Designing a minibinder for a streptococcal DUF3850 protein

The target is a DUF3850 domain-containing protein from Streptococcus.

Target sequence: MKKHDLKCHPQYFEAIKNGLKTFECRYNDRGFQVGDQLILREYDSQLGYSGRVLTKTVTYILSDFIGLTDNFVILSLDENSRK

Starting binder sequence: SIMEKFKKMMEELVEEMKGMSEEELRKKAKETAKELKEEFANASTPEKLMAGLVIMSAMDIASGMSLEEAMASFALDLPQGLEELREHGVDTSS

This is the structural model for those sequences.
């Protein structure tokens, strides 16, 4: 199990926090695996880090389809509000 | 345009999945994944991202995500993914 620190824009951070956004689209430059944790740190390009953080578990990965050289992936996030 | 195409695909998916049993939802999700991977195998990277998000949405709906949650999420997921592609030099203007 690995932990990955990722910057997260405020609008997406808020949506993930409220359970409205359930995927993250990222380059797989980190070697994401199911069961890894994402440490999403709220970050604005003008204001920097807010100090807010969310921790989410990767529950599923769609890889080797989108076809970028470094493998662009879609990560499904564990959600407490998921029915 | 790609956002409009995504919206149409998500609306069709959700409409087809209304009222399905748990078994039917799982079958539909597997069918959707197979069909879209074949259909978009030679598509542009942004179109493959779009198709991948439809596939992932179908799988989440089959696992208990409500149709309303799926429709709310897609409007955020595609822009976020296109932003990441642009940051890595992919032309997303098509």
């Amino acid at each position: 199990m690995k932990k990955h620190d990722l910057k997260c824009h405020p609008q997406y951070f808020e949506a993930i926090k409220n359970g409205l956004k359930t995927f993250e689209c990222r380059y797989n430059d980190r070697g994401f695996q199911v069961g890894d944790q994402l440490i999403l740190r709220e970050y604005d390009s003008q204001l920097g880090y807010s100090g807010r953080v969310l921790t989410k578990t990767v529950t599923y990965i769609l890889s080797d389809f989108i076809g970028l050289t470094d493998n662009f992936v879609i990560l499904s996030l564990d959600e407490n509000s998921r029915k | 345009s790609i956002m409009e195409k995504f919206k149409k695909m998500m609306e069709e998916l959700v409409e087809e999945m209304k009222g399905m049993s748990e078994e039917e939802l799982r079958k539909k999700a597997k069918e959707t994944a197979k069909e879209l991977k074949e259909e978009f195998a030679n598509a542009s990277t942004p179109e493959k991202l779009m198709a991948g998000l439809v596939i992932m949405s179908a799988m989440d709906i089959a696992s208990g995500m409500s149709l309303e949650e799926a429709m709310a999420s897609f409007a955020l997921d595609l822009p976020q993914g296109l932003e990441e592609l642009r940051e890595h030099g992919v032309d997303t203007s098509s």

All structures and binding effects described here are computed predictions, and none has been measured.

Is the binder predicted to be worse after S73N than the starting design, our first baseline? Yes, much worse. S73, on binder helix 4, hydrogen-bonds to the target's T22 and to the backbone of L20 and T22. With asparagine, no reliable bound structure emerges. The longer side chain probably cannot fit so close to this target loop.

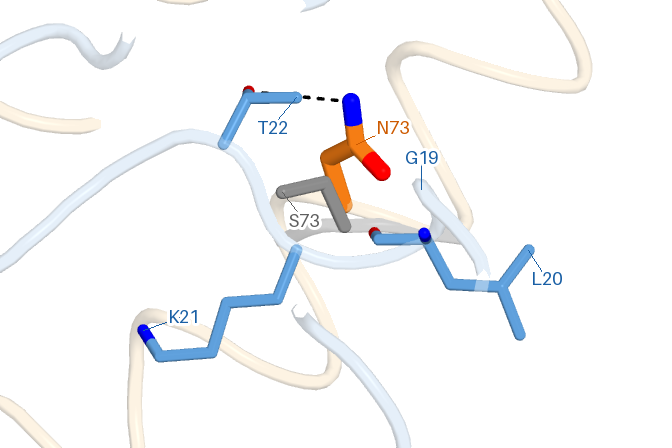
S73N beside target G19, L20, K21 and T22, with the old side chain gray, the new one orange and target residues blue. In every panel, a dashed line is a polar contact in that particular model; the discussion ignores those that don't recur across predictions.

Can L76F with E84D be regarded as beneficial? No, the pair is predicted to be detrimental. On helix 4, L76 rests against target K21, and E84 lies across target C25, R26 and F72. The variant's placement is uncertain. Aspartate may be too short to cover that patch, but the added bulk at 76 could also be responsible.

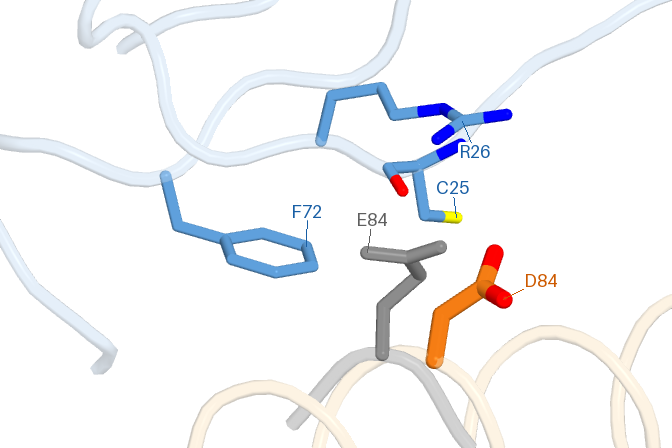
E84D with target C25, R26 and F72.

If we introduce M56N and Q80D, should we expect improvement? No, expect a steep decline. M56, on helix 3, nestles among target F23, Y60, L62, I74 and S76. Q80, on helix 4, touches target Y12 and hydrogen-bonds to K21 and the C25 backbone. The variant cannot be placed confidently. Either a polar group in the hydrophobic patch or the loss of glutamine's reach could be costly.

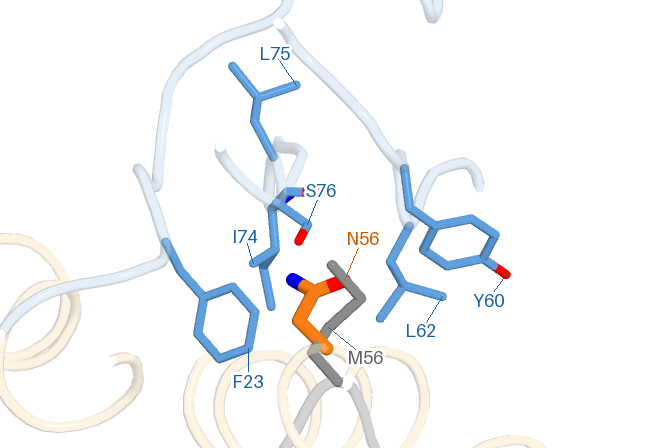
M56N laid onto the baseline's pose, with target F23, Y60, L62, I74 and S76.

Do E39K and D77N make a worse binder than the baseline? No, predicted binding improves, and both carry forward. Position 39, on helix 2, makes no lasting target contact either way. On helix 4, N77 replaces a salt bridge to target K21 with a hydrogen bond and stays against F23. Target T22 now bonds to binder D60 instead of S73, and binder A72 reaches target L20. A neutral amide may sit more comfortably beside the aromatic F23, though E39K could contribute indirectly.

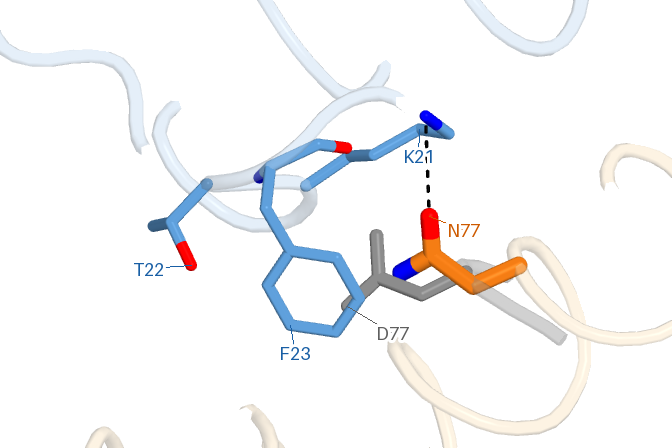
D77N with target K21, T22 and F23.

Are G52N and N77D beneficial together? No, they are predicted to be highly detrimental, and no dependable pose is found. G52, on helix 3, just grazes target L62, F65 and I74, where an asparagine might be crowded and lack polar partners. N77D restores a residue that the starting design accommodated, so suspicion falls mainly on G52N, although this round does not isolate it.

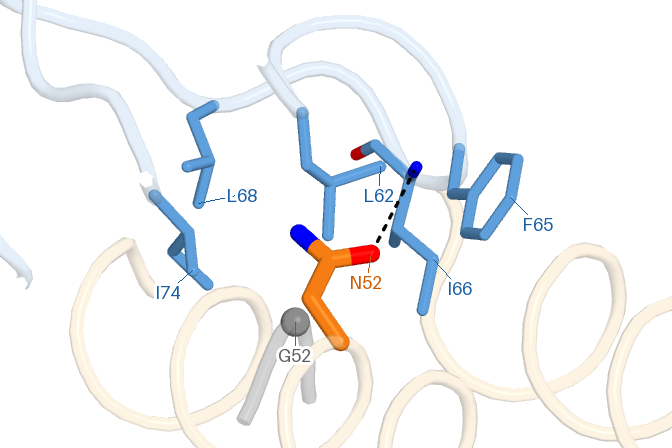
G52N with target L62, F65, I66 and I74.

Should we expect L53I to improve the binder? Yes, a large improvement is expected, and it joins the baseline. This helix 3 position keeps its contact with target F23 and trades I74 for C25. Isoleucine branches nearer the backbone than leucine and may fit these hydrophobic strand residues more snugly. The contacts alone do not explain the size of the gain.

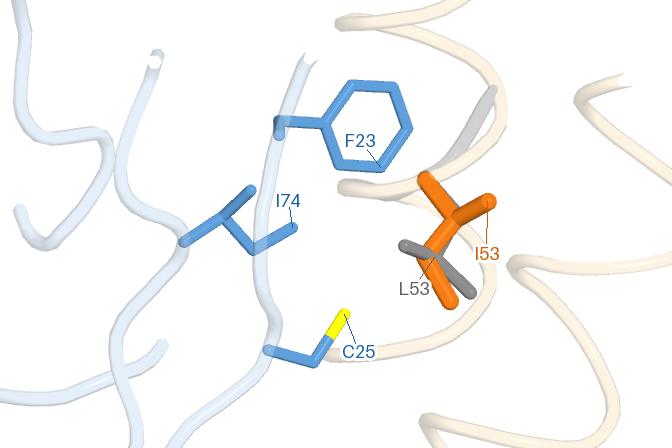
L53I with target F23, C25 and I74.

Is the binder worse after M59V and Q80I? Yes, predicted binding is far worse. On helix 3, the shorter V59 no longer reaches target Y60. I80 touches target Y12 and K21 but cannot make the hydrogen bonds that Q80 now forms with K21 and E24. Binder contacts with target L20 also thin out. Either mutation could account for the decline.

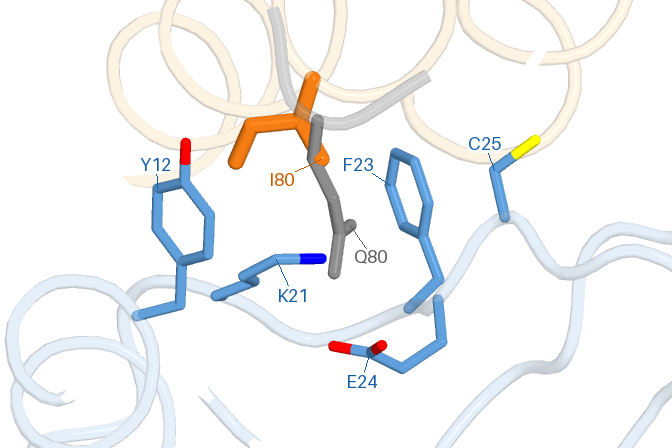
Q80I with target Y12, K21, F23, E24 and C25.

Does E83Q benefit engagement of the target? No, it is predicted to be inconsequential, so the baseline stands. E83, on helix 4, hydrogen-bonds to target Y12, whereas glutamine only brushes it. Neither the bond nor the charge appears to contribute much.

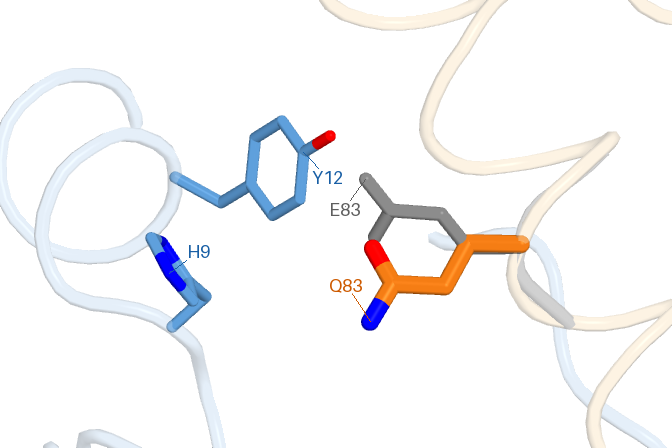
E83Q with target H9 and Y12.

If we introduce E83I, should the binder improve? No, expect no meaningful change, and E83 stays. Isoleucine also gives up the hydrogen bond and scarcely meets target Y12. With polar and nonpolar replacements faring alike, this position looks permissive.

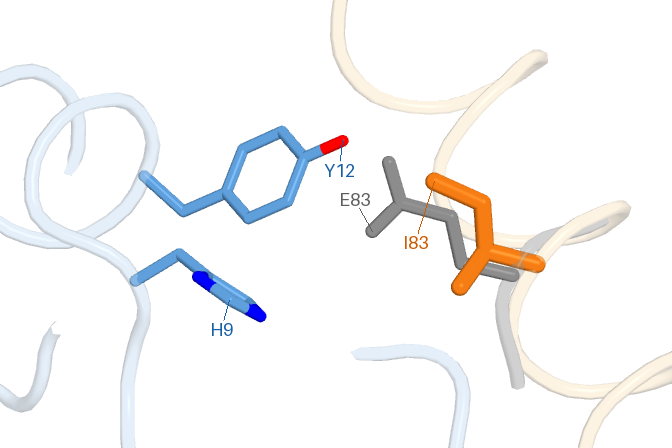
E83I with target H9 and Y12.

Do N77M and Q80D leave the binder worse than the baseline? Yes, far worse in the prediction. M77 lies against target K21 and F23 but loses the hydrogen bond to K21. D80 forms a salt bridge with that lysine, yet brings its negative charge close to target E24, formerly a hydrogen-bond partner. Repulsion there and the loss of the amide at 77 are both plausible costs.

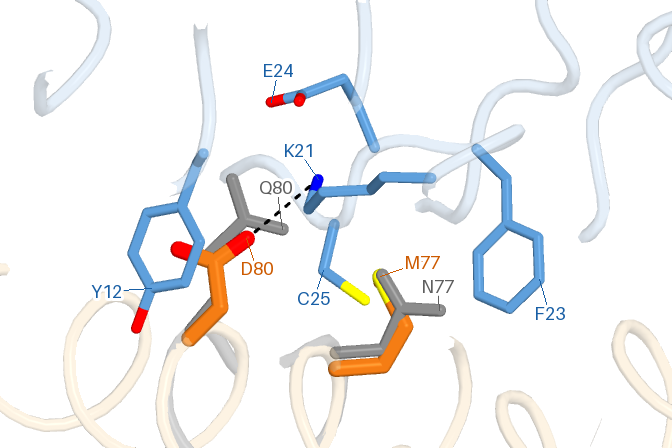
Q80D and N77M with target Y12, K21, F23, E24 and C25.

Can Q80E with H88I be considered beneficial? No, the modelled effect is strongly detrimental. On helix 4, I88 retains histidine's contacts with target Y27 and F72. E80 has glutamine's length and pairs with target K21, but it too puts like charge beside E24. This suggests that the site needs an amide, which can both donate and accept hydrogen bonds, though H88I may share the blame.

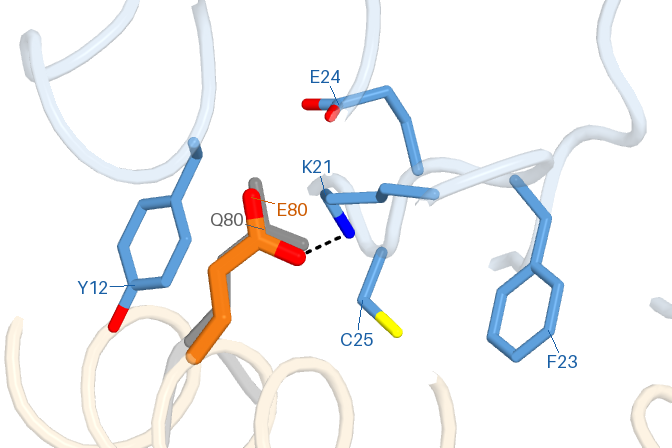
Q80E with target Y12, K21, F23, E24 and C25.

With P79D and E84I, should we expect a better binder? Yes, improvement is expected, and both enter the baseline. Position 79 only skims target Y12 before and after. I84 loses a hydrogen bond to the target's Y27 backbone but stays against R26 and F72, while binder Q80 gains bonds to target Y12 and the C25 backbone. A nonpolar side chain may suit F72, and removing proline may relax helix 4. The two effects cannot be separated.

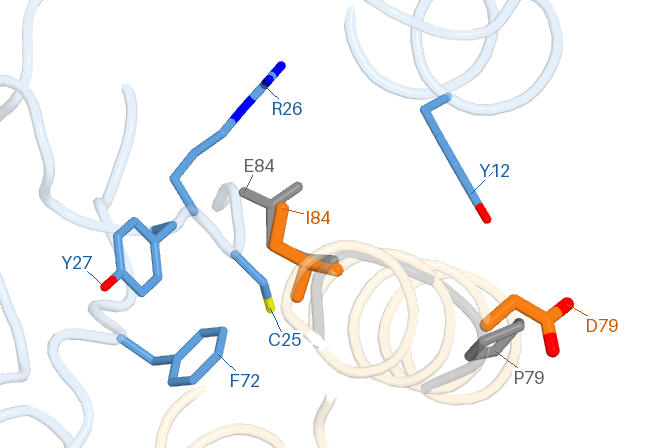
E84I and P79D with target Y12, C25, R26, Y27 and F72.

Is the binder worse after L76S? Yes, it is predicted to be much worse. L76 lightly touches target Q11, Y12, A15 and L20, while serine only grazes Y12 and K21. Such faint contacts hardly explain the loss. Leucine may shield the neighboring hydrogen bonds from water or help keep helix 4 in shape.

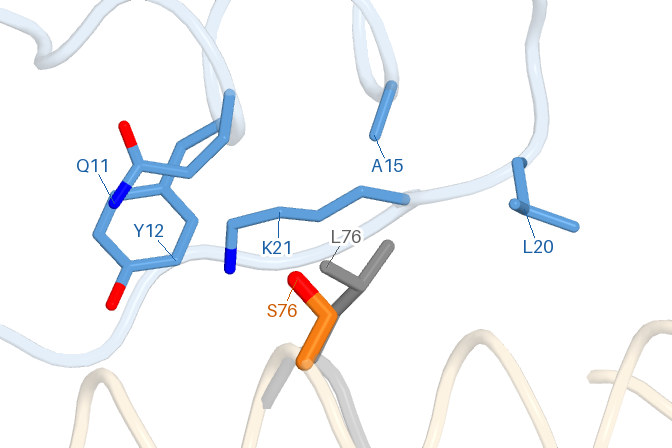
L76S with target Q11, Y12, A15, L20 and K21.

Are K48W and L85M beneficial? No, together they are predicted to be detrimental. On helix 3, W48 spreads over target F65, I66 and G67 but loses lysine's hydrogen bond to the F65 backbone. On helix 4, M85 adds target I66 to its F72 contact. Elsewhere, binder K37 leaves target F65 and binder T45 leaves target D70. The new packing may not repay these losses.

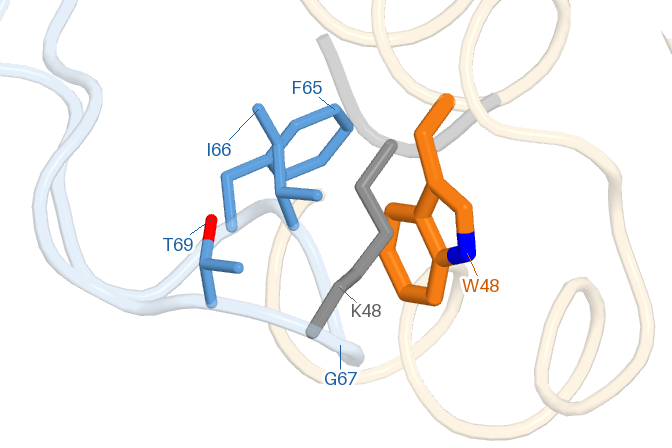
K48W with target F65, I66, G67 and T69.

If we introduce V14I and Q80I, should we expect a gain? No, expect a sharp decline, with no trustworthy bound structure. V14, on helix 1, has no stable contact with the target. Q80 bonds through its side chain to target K21, E24 and the C25 backbone, which isoleucine cannot do. That loss is the likelier cause, although V14I could disturb the binder's fold.

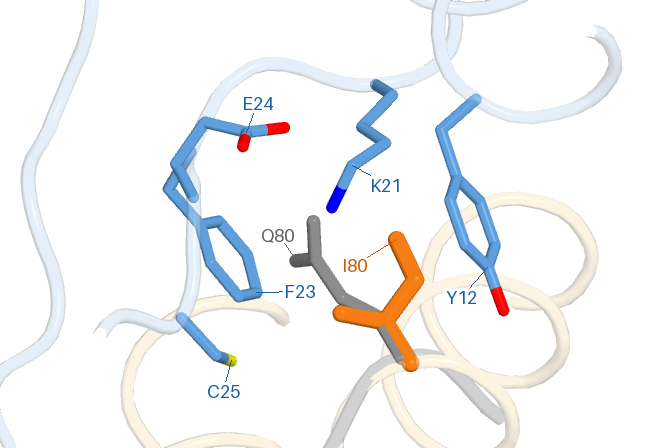
Q80I laid onto the baseline's pose, with target Y12, K21, F23, E24 and C25.

Do L76F and D79W make the binder worse than the baseline? Yes, predicted binding falls a long way. F76 presses more fully against target Q11, Y12, A15 and L20, while W79 still hardly touches Y12. Binder D60 loses its packing against target T22. The contacts offer no clear explanation, but the extra bulk may unsettle helix 4.

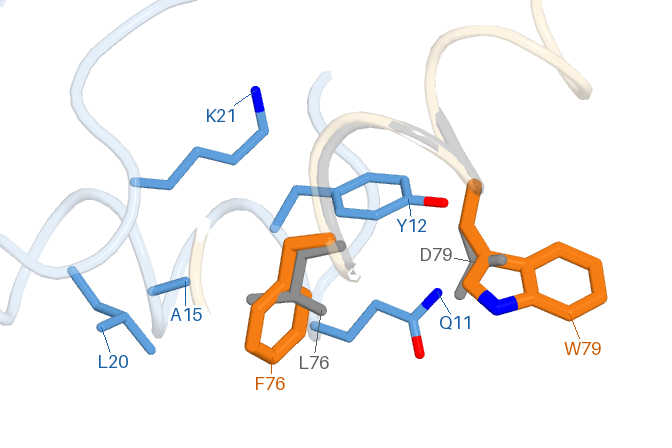
L76F and D79W with target Q11, Y12, A15, L20 and K21.

The best design carries E39K, L53I, D77N, P79D and E84I. It is predicted to bind far better than the start, with a confidently modelled interface.

Final binder sequence: SIMEKFKKMMEELVEEMKGMSEEELRKKAKETAKELKEKFANASTPEKLMAGIVIMSAMDIASGMSLEEAMASFALNLDQGLEILREHGVDTSS

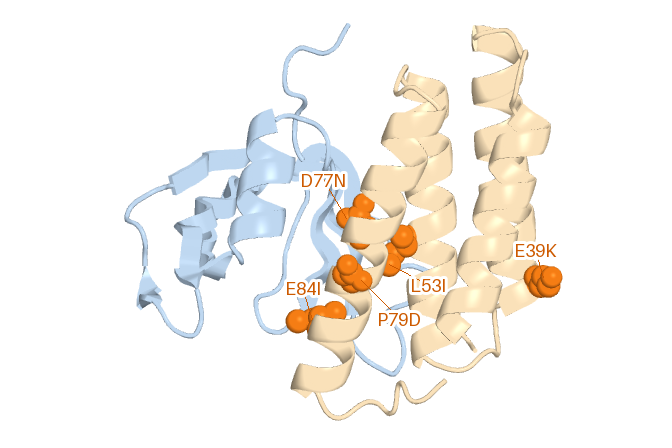
The final complex, with the target pale blue, the binder pale orange and side chains that differ from the start as orange spheres.

The predictions favor a binder that covers this target's strands with well-fitted hydrophobic side chains. On binder helix 3, I53 meets target F23 and C25, and gives the clearest gain from a single mutation. M56 spans target F23, Y60, L62 and I74, with little apparent room at neighboring G52. On helix 4, I84, L85 and H88 gather around target F72.

At the edge of that surface, the predictions favor neutral hydrogen-bonding groups: a small serine at binder 73 against the target's L20 backbone, asparagine at 77 beside target K21, and glutamine at 80 linking target K21, E24 and C25. Every variant that replaces Q80 fares far worse, though each also carries another mutation. Leucine is the preferred residue among those tried at binder 76, whereas 83 tolerates change.

The models argue against placing an acid near target E24, putting polar side chains into the hydrophobic patch, and adding aromatic bulk at binder 48, 76 or 79. These cautions come from paired mutations, but they point to a common lesson: an extra contact or salt bridge does not by itself improve predicted binding.